The starting design was an antibody Fv modeled against a DUF1659 domain-containing protein from Synergistales. Its light chain lay along the target's strands, while its heavy chain reached from those strands onto a neighboring helical surface.

Target sequence: MASYIPVQSRLNIRVQVGTDAEGKPVLANLNIRDIDPAATAEAIASVTQAIGSLLAYPVVDTYKIDTDELDTAA

Starting design: VH: QVQLVQSGAEVKKPGASVKVSCKASGYTLLLAYTHWVRQAPGQGLEWMGETLAFLGTETYNEKFKGKATMTRDTSTSTAYMELSSLRSEDTAVYYCTIEYLEDNKLAYWGQGTLVTVSS VL: DIVMTQTPLSLSVTPGQPASISCRSSQSLLDPNGDNYLEWYLQKPGQSPKLLIYKASNRLSGVPDRFSGSGSGTGFTLKISRVEAEDVGVYYCFQNLESPLTFGGGTKLEIK

Here is the predicted structure of the unmutated complex.
Amino acid sequence: MASYIPVQSRLNIRVQVGTDAEGKPVLANLNIRDIDPAATAEAIASVTQAIGSLLAYPVVDTYKIDTDELDTAA
Amino acid sequence: QVQLVQSGAEVKKPGASVKVSCKASGYTLLLAYTHWVRQAPGQGLEWMGETLAFLGTETYNEKFKGKATMTRDTSTSTAYMELSSLRSEDTAVYYCTIEYLEDNKLAYWGQGTLVTVSS
Amino acid sequence: DIVMTQTPLSLSVTPGQPASISCRSSQSLLDPNGDNYLEWYLQKPGQSPKLLIYKASNRLSGVPDRFSGSGSGTGFTLKISRVEAEDVGVYYCFQNLESPLTFGGGTKLEIK
């Protein structure tokens, strides 16, 4: 029976840091390494909001990126 | 501007421990990774680990787990790295460097601390 | 672990001539939002490493414009359009996408 074994997870967060001359948002990417692979969406949303508030930038979107090992022996 | 000032060179005997400090001036460490990087004599750069004060997390390169312990004192903006059970192979220059979350670039480096392990 | 492979291991360059250093990563350094988490450093003799380029192509403020970075995904290049004596040292690429963070093996630049 195969299974996935979590190896590591990271967040990629986009925030709006300004507006260009045409009125379009200017975005910046943040990478946060080694978050808990089992973190709930609620916990990730809370962390993301806290970071946006501390930086004074609105959060546009957030990706949780997971690396899993495929275990074919289980 | 941000400056990182590390503690001075150390000469230690095998089996001892050493604690290297890295004081940041001009900014707080809350939304920043602090990294430690090792360079043995005549060798390249080797990442040892990172801490992030905001999340209270530490991530070590597996090679240095059990050897290195990374801590911080946010009230003094000082990061620490302790090396235990020193061996001659631990002789190296140890650098601290800062990566702010908002730009993810390691732009600020300490001057390095030479740790020499000899009998 | 993401392995970073630099070529060449060393360069000997006449002042005023261009130089090019390659870095390959064993996995893509491109994130979903379009940034490559690849940095270039110069370590001059007896000094700390100095950041030159971050996110593959962004020159750090104060770095001369003769330095440029390019590439995406798994292949990256640092170019020096006209080498000067002050450029002597060891160049490292570095990925800060995932732990463990990893350096390339270094490329030594010398003036001949």
């Amino acid at each position: 029976m195969a299974s996935y074994i979590p190896v590591q997870s990271r967040l990629n967060i986009r925030v709006q840091v300004g507006t260009d001359a045409e009125g379009k948002p200017v975005l910046a990417n943040l990478n946060i390494r080694d978050i808990d692979p089992a973190a709930t969406a609620e916990a990730i949303a809370s962390v993301t909001q806290a970071i946006g508030s501390l930086l004074a930038y609105p959060v546009v979107d957030t990706y949780k990126i997971d690396t899993d090992e495929l275990d074919t022996a289980a | 501007q941000v400056q990182l000032v590390q503690s001075g060179a150390e000469v230690k005997k095998p089996g001892a421990s050493v604690k290297v400090s890295c004081k940041a001036s001009g900014y707080t460490l809350l939304l920043a990774y602090t990294h430690w990087v090792r360079q043995a004599p005549g060798q390249g750069l080797e990442w040892m680990g990172e801490t992030l004060a905001f999340l209270g997390t530490e991530t070590y390169n597996e090679k240095f787990k059990g050897k290195a312990t990374m801590t911080r004192d946010t009230s003094t903006s000082t990061a620490y790295m302790e090396l235990s059970s020193l061996r001659s192979e631990d002789t190296a220059v140890y650098y601290c460097t800062i990566e702010y979350l908002e730009d993810n670039k390691l732009a600020y480096w300490g001057q390095g601390t030479l740790v020499t392990v000899s009998s | 672990d993401i392995v970073m492979t630099q070529t060449p291991l060393s360069l000997s360059v006449t002042p005023g001539q261009p130089a090019s250093i390659s870095c390959r990563s064993s996995q893509s350094l491109l994130d979903p939002n379009g940034d490559n988490y690849l940095e270039w450093y110069l370590q001059k003799p007896g000094q700390s490493p100095k950041l030159l380029i971050y996110k593959a192509s962004n020159r750090l403020s104060g770095v001369p414009d003769r330095f440029s970075g390019s590439g995406s995904g798994t292949g990256f290049t640092l170019k020096i359009s006209r080498v000067e004596a002050e450029d002597v040292g060891v160049y490292y690429c570095f990925q800060n996408l995932e732990s463990p963070l990893t350096f390339g093996g270094g490329t030594k630049l010398e003036i001949k």

All structures and outcomes here were computed, so every statement about binding is a prediction rather than a measurement. Binder residues carry H: or L: for the heavy or light chain, target residues have no prefix, and numbering is sequential along each chain.

On the helical side, H:L31, H:F54 and H:L55 covered a hydrophobic patch made of V47, A50, I51, L54 and L55. On the strands, R33 formed salt bridges with H:E50 and H:E99 and rested against H:Y33 and L:L101. The light chain loops added hydrogen bonds to Q8, N12, R14, N29 and nearby residues. Each trial modified the best design so far, called the parent.

## Trial 1: L:S99Y

The thing to know about L:S99Y is that it weakened the predicted interaction. In CDR-L3, the serine had hydrogen-bonded to D34 and, through its backbone, to Q8. Tyrosine gave up those bonds to lie against R33 and D34, suggesting that a large ring suited this polar spot less well. The parent stayed.

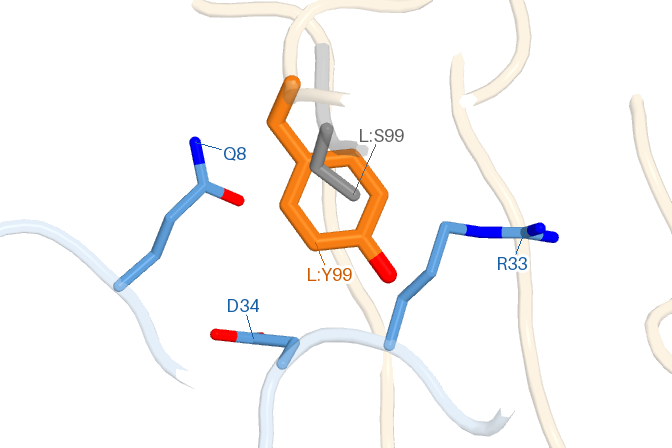
L:S99Y beside Q8, R33 and D34, with the old side chain in gray, the new one in orange and target residues in blue. Only one of the repeated predictions is pictured each time, with dashes for its possible hydrogen bonds; some don't hold up in repeat predictions, and the text doesn't count them.

## Trial 2: H:D103E

Under H:D103E, the predicted affinity moved upward. Neither acid made steady contact with the target from this CDR-H3 position. Nearby, H:L101 gained contact with L30 while H:N104 stopped resting on N31. The longer side chain may have adjusted the loop, but the contacts offered no direct explanation. H:D103E was carried forward.

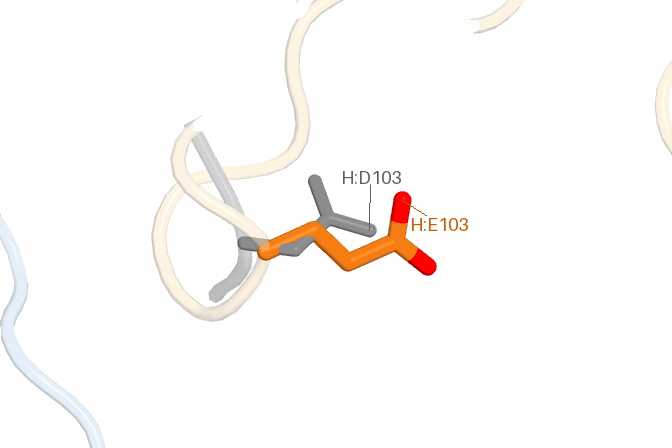
H:D103E, with no target residue close enough to be drawn.

## Trial 3: L:E98Q

The L:E98Q variant was predicted to bind about as well as the parent. The CDR-L3 glutamate had only grazed Q8, R33 and T67, whereas the neutral glutamine settled against Q8 and hydrogen-bonded to it. That bond may have done little more than replace one to water. The substitution was not kept.

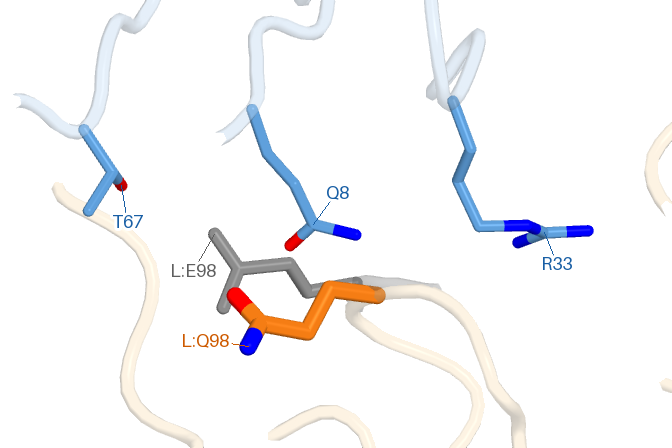
L:E98Q with target residues Q8, R33 and T67.

## Trial 4: H:Y33W/L:S99I

The modeled complex suggested that H:Y33W/L:S99I loosened binding relative to the parent. In CDR-H1, tryptophan hydrogen-bonded to the backbone of N31 instead of R33 and added contact with I32. L:I99 kept the backbone bond to Q8 and leaned on R33. Extra bulk around R33 may have been unfavorable, though neither substitution was tested alone. Both were dropped.

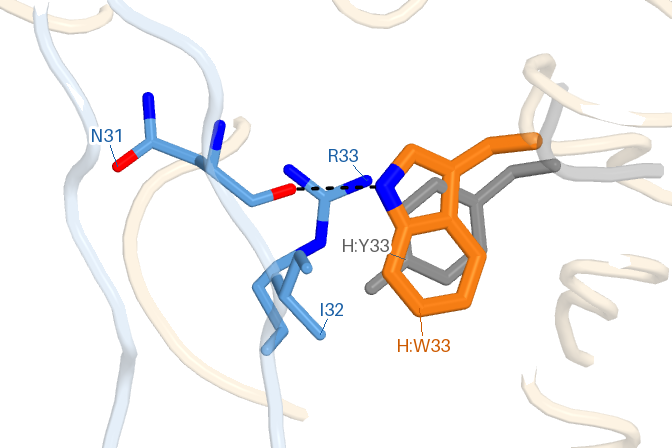
H:Y33W with target residues N31, I32 and R33.

## Trial 5: H:L101F/L:E98T

The main point about H:L101F/L:E98T is that it weakened the computed interaction. The CDR-H3 leucine had sat against L30 and I32; phenylalanine kept L30 but exchanged I32 for I51. L:T98 touched Q8, and elsewhere H:T59 lost its hold on D34. A flat ring may have fitted the strand less well than leucine, but the threonine could also have contributed. The parent was retained.

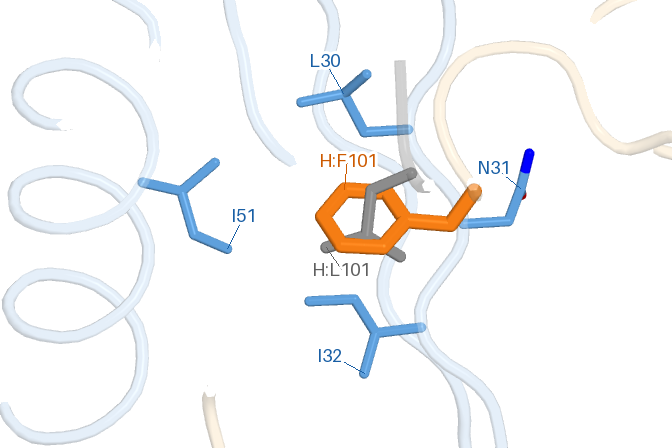
H:L101F with target residues L30, N31, I32 and I51.

## Trial 6: H:L31V/H:T59Y/L:L97D/L:E98K

Under H:L31V/H:T59Y/L:L97D/L:E98K, the expected affinity fell. H:V31 still reached L54 and L55, L:K98 met Q8, and L:D97 replaced leucine's packing against R10 with a salt bridge. However, H:Y59 lacked threonine's hydrogen bond to D34, and L:D31 lost its bond to N12. The new charge pair apparently could not offset the other changes, and the set was discarded.

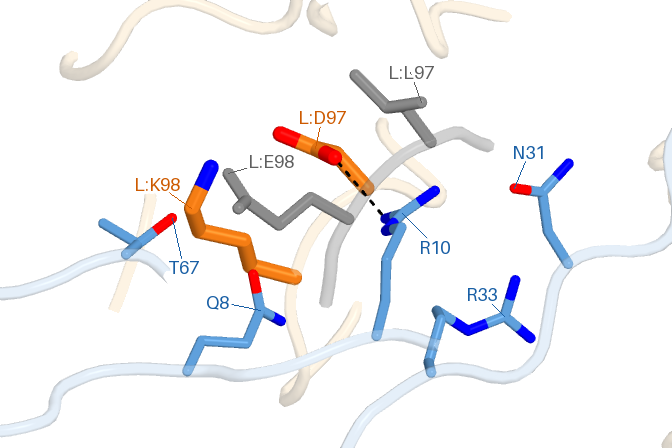
L:L97D/L:E98K with target residues Q8, R10, N31, R33 and T67.

## Trial 7: H:L31M

The H:L31M variant bound about as well as the parent in the model. Methionine preserved the CDR-H1 contacts with L54 and L55 and extended to I51. This helical patch seemed to accept either hydrophobic side chain without rewarding the extra reach, so leucine stayed.

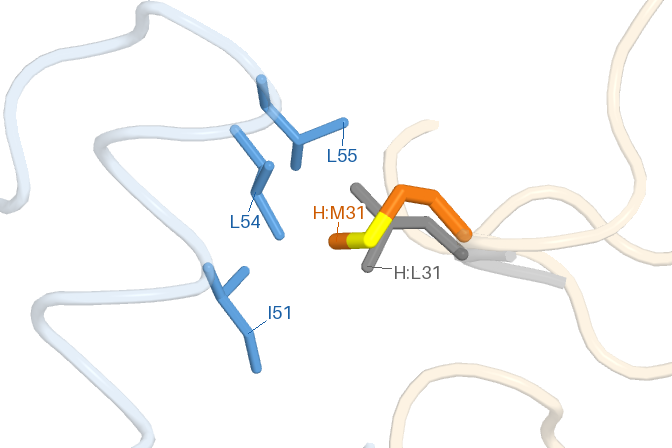
H:L31M with target residues I51, L54 and L55.

## Trial 8: H:E102L/L:P32I/L:N96H/L:E98Q

The modeled complex indicated that H:E102L/L:P32I/L:N96H/L:E98Q tightened binding. H:E102 had placed a charged side chain against the hydrophobic L55; leucine kept that contact and added Y57. In CDR-L1, proline had touched I65, whereas isoleucine lay against N12 and Y63. L:H96 preserved the backbone hydrogen bond to R33, and L:Q98 only brushed the target.

Better nonpolar packing by H:L102 and L:I32 was a plausible explanation, especially as L:E98Q alone had made little difference, but no single substitution could be credited. All four were carried forward.

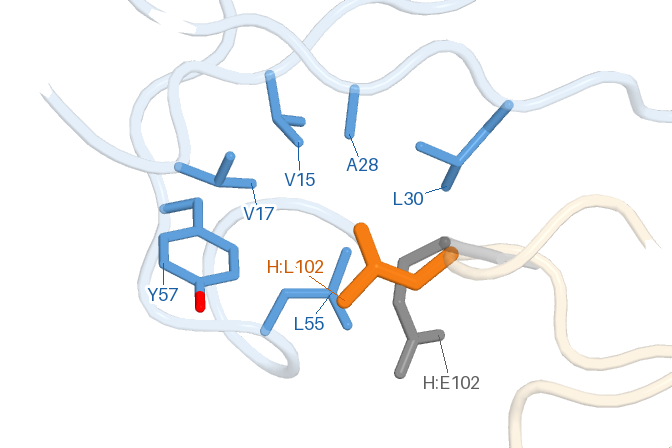
H:E102L with target residues V15, V17, A28, L30, L55 and Y57.

## Trial 9: H:L101Y/L:D31L

What mattered about H:L101Y/L:D31L was that it weakened the predicted interaction. Tyrosine kept L30 but lost I32, as phenylalanine had, and neighboring H:L102 shifted from L55 toward V17, A28 and L30. L:L31 touched R10 and I65 but could not supply aspartate's hydrogen bond to N12. Either change might have been costly, and neither was kept.

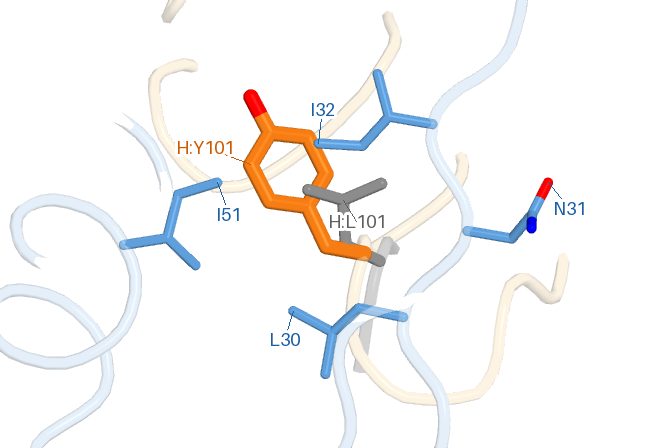
H:L101Y with target residues L30, N31, I32 and I51.

## Trial 10: H:L52G/L:S99R

Under H:L52G/L:S99R, the predicted affinity dropped sharply. Glycine removed a faint CDR-H2 contact with I32. Arginine lost the serine's hydrogen bonds to Q8 and D34 and scarcely reached D34, despite their opposite charges. This fitted a preference for a small residue at L:99, although a more flexible CDR-H2 may have added to the loss. The parent stayed.

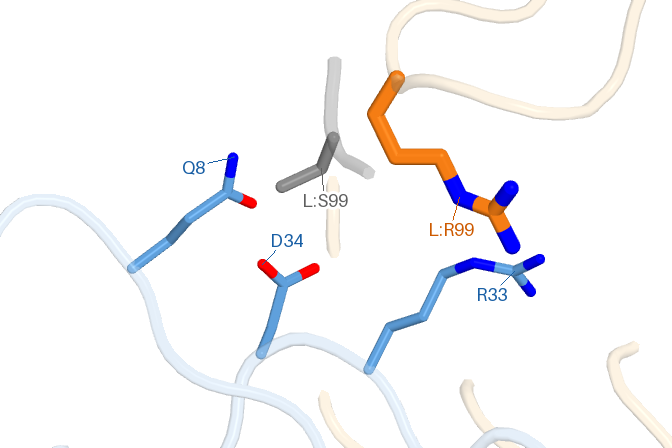
L:S99R with target residues Q8, R33 and D34.

## Trial 11: H:G56N

The H:G56N variant was expected to bind about as well as the parent. Neither glycine nor asparagine engaged the target steadily from this CDR-H2 position, and the other contacts were unchanged. Glycine was retained.

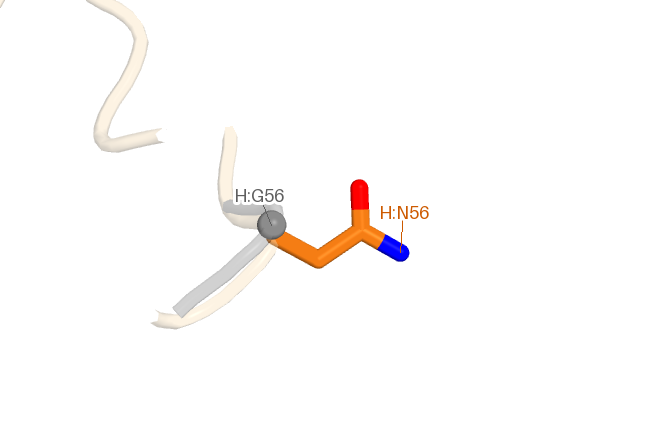
H:G56N, with no target residue near enough to appear.

## Trial 12: H:A107G

The modeled complex suggested that H:A107G left binding essentially unchanged. This CDR-H3 position had no lasting target contact before or after, so the alanine's methyl group seemed to matter little to the interface. The substitution was not adopted.

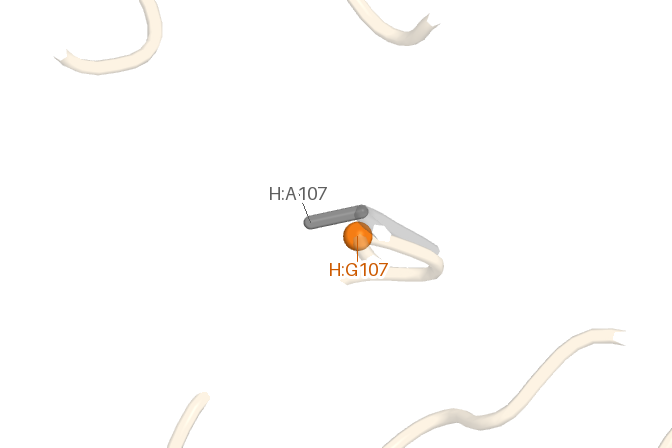
H:A107G, with no target residue within drawing range.

## Trial 13: H:N104G/L:N33G

The thing to know about H:N104G/L:N33G is that it strengthened the predicted interaction. In the parent, H:N104 had hydrogen-bonded to the backbone of N29, and L:N33 to N12 and R14. Those bonds disappeared with the side chains. Instead, L:G33 made a backbone hydrogen bond to N29, and L:H96 gained one to N31.

Glycine's small size and conformational freedom may have let the loops settle more comfortably against the strands. The two effects were not separated, and both substitutions entered the parent.

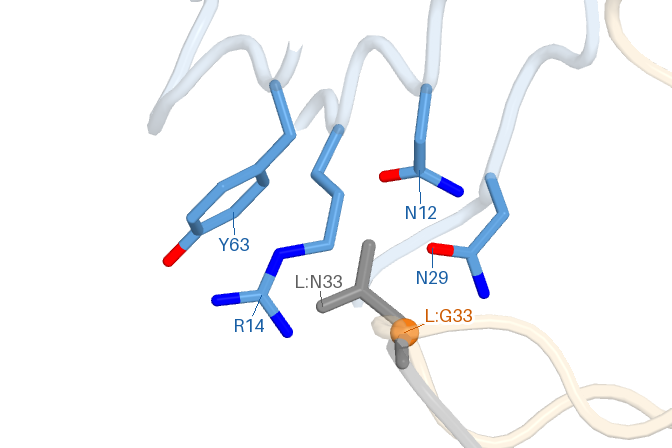
L:N33G with target residues N12, R14, N29 and Y63.

## Trial 14: H:E50P/L:D35E/L:S99W/L:L101F

Under H:E50P/L:D35E/L:S99W/L:L101F, the computed affinity fell steeply. Proline removed the CDR-H2 salt bridge to R33. L:W99 pressed against R33 and D34, keeping the backbone bond to Q8 but losing serine's side-chain bonds. L:E35 still bonded to N29, and L:F101 still touched R33.

H:Y33 also lost its packing against R33, and H:T59 its bond to D34, which pointed to a broad disturbance around these target residues. None of the substitutions was kept.

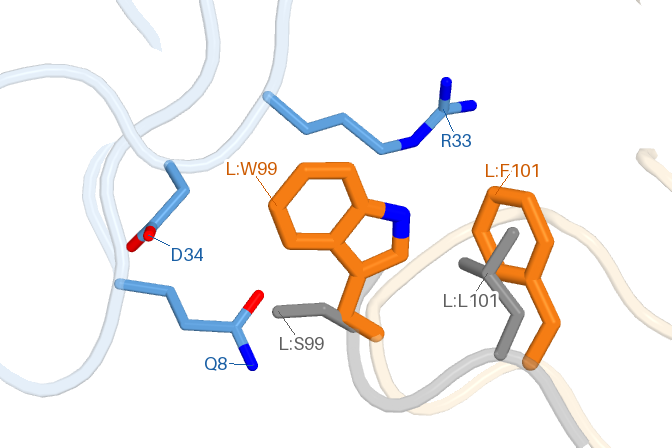
L:S99W/L:L101F with target residues Q8, R33 and D34.

## Trial 15: H:Y33V/H:E99N

The H:Y33V/H:E99N variant was predicted to bind worse. Tyrosine had rested against R33 and hydrogen-bonded to its backbone, while the CDR-H3 glutamate had paired with its charge. The shorter, neutral replacements only skimmed the arginine. Losing that grip probably explained the result, though each substitution's share was unknown. The parent was retained.

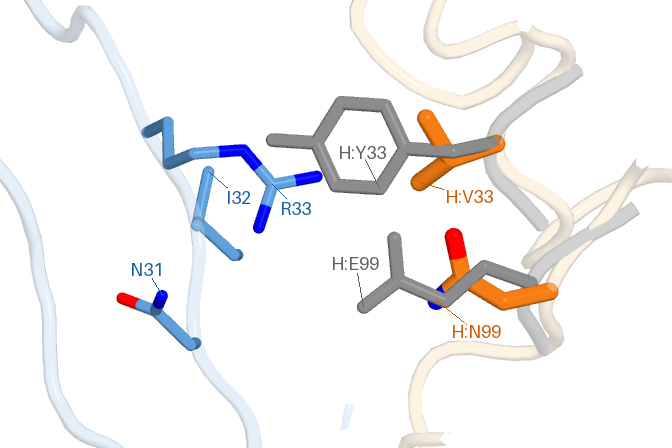
H:Y33V/H:E99N with target residues N31, I32 and R33.

## Trial 16: H:E50D

The modeled complex indicated that H:E50D made little difference to binding. Although shorter, aspartate kept both the salt bridge to R33 and the proximity to the similarly charged D34. L:S99 lost a hydrogen bond to Q8 at no evident cost. Glutamate stayed.

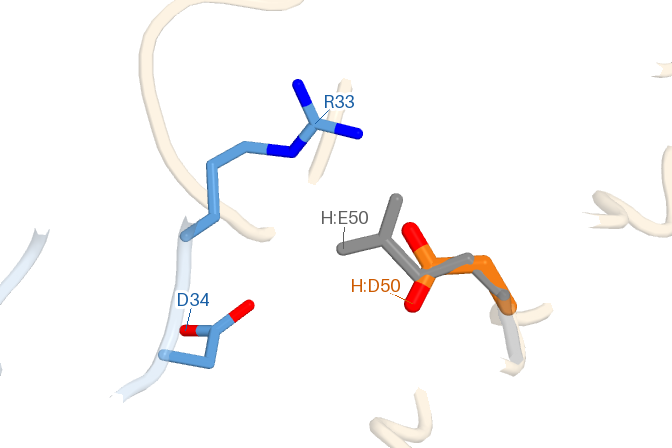
H:E50D with target residues R33 and D34.

## Trial 17: H:F54M/L:G33E/L:L97I/L:Q98T

The main point about H:F54M/L:G33E/L:L97I/L:Q98T is that it weakened the modeled interaction. H:M54 covered A50, I51 and L54 as phenylalanine had, L:I97 preserved the contacts with R10 and N31, and L:T98 hydrogen-bonded to Q8. L:E33 lay against R14 and N29, but lost glycine's backbone bond to N29 and brought a negative charge near D61.

The L:D31 salt bridge to R10 and the L:H96 backbone bond to N31 also disappeared. Crowding and repulsion at L:33 were plausible causes, but were not isolated. The set was dropped.

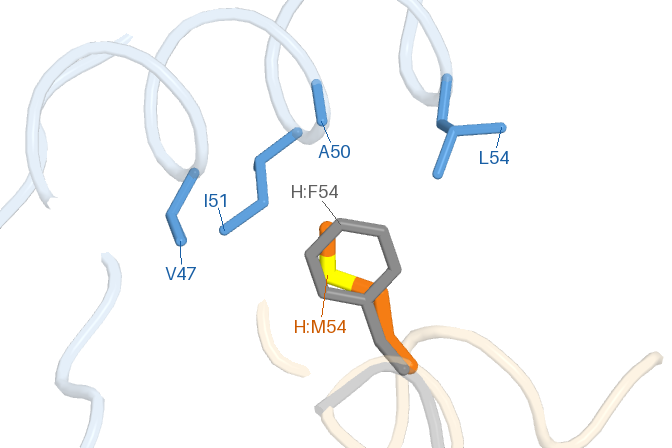
H:F54M with target residues V47, A50, I51 and L54.

## Trial 18: H:E50Q

Under H:E50Q, the predicted affinity hardly moved. Glutamine replaced the salt bridge with hydrogen bonds to R33 and D34 and removed the negative charge beside D34. The lost attraction and relieved repulsion may have roughly canceled. The parent was kept.

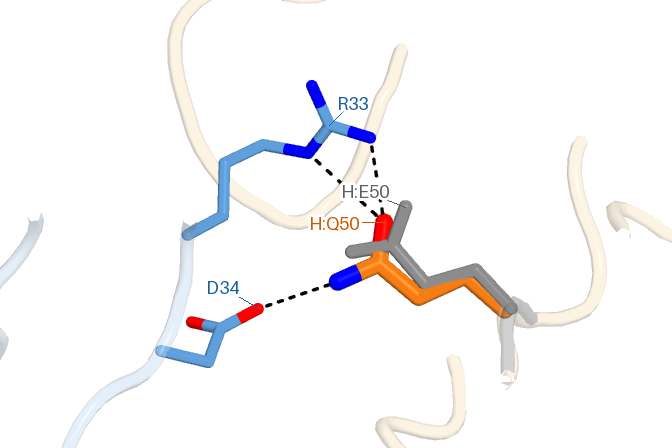
H:E50Q with target residues R33 and D34.

## The final design and what the target wants

The best design came from trial 13 and was predicted to bind far better than the start, with a confidently modeled interface. It carried H:D103E/H:E102L/H:N104G and L:P32I/L:N33G/L:N96H/L:E98Q.

Final design: VH: QVQLVQSGAEVKKPGASVKVSCKASGYTLLLAYTHWVRQAPGQGLEWMGETLAFLGTETYNEKFKGKATMTRDTSTSTAYMELSSLRSEDTAVYYCTIEYLLEGKLAYWGQGTLVTVSS VL: DIVMTQTPLSLSVTPGQPASISCRSSQSLLDIGGDNYLEWYLQKPGQSPKLLIYKASNRLSGVPDRFSGSGSGTGFTLKISRVEAEDVGVYYCFQHLQSPLTFGGGTKLEIK

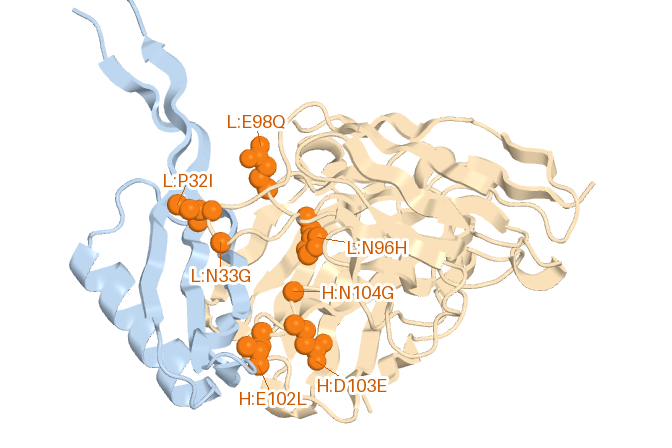
The whole final complex, with the target in pale blue, the binder in pale orange and side chains that differ from the start as orange spheres.

The predictions favored a binder that enclosed R33 with an aromatic hydrogen-bond donor at H:33, an acid at H:99 and leucine at L:101. At H:50, glutamate, aspartate and glutamine all served, so a polar partner seemed sufficient. Beside D34, the favored residues were small hydroxyl-bearing ones, H:T59 and L:S99.

Across the helix and the adjoining L30 and I32, the predictions favored hydrophobic side chains: leucine or methionine at H:31, together with H:F54, H:L55, H:L101 and H:L102. Along the strands, they favored glycines at H:104 and L:33 as a pair, with L:I32 against Y63, L:D31 meeting R10 and N12, and backbone hydrogen bonds from CDR-L3. Glutamate was preferred at H:103 despite making no steady contact.

The clearest thing to avoid was a larger residue at L:99, since every variant carrying one had weaker predicted binding, although only tyrosine was tested alone. On the less certain evidence of combined substitutions, the predictions also disfavored aromatic rings at H:101, an acid at L:33 near D61, and stripping away the side chains that held R33.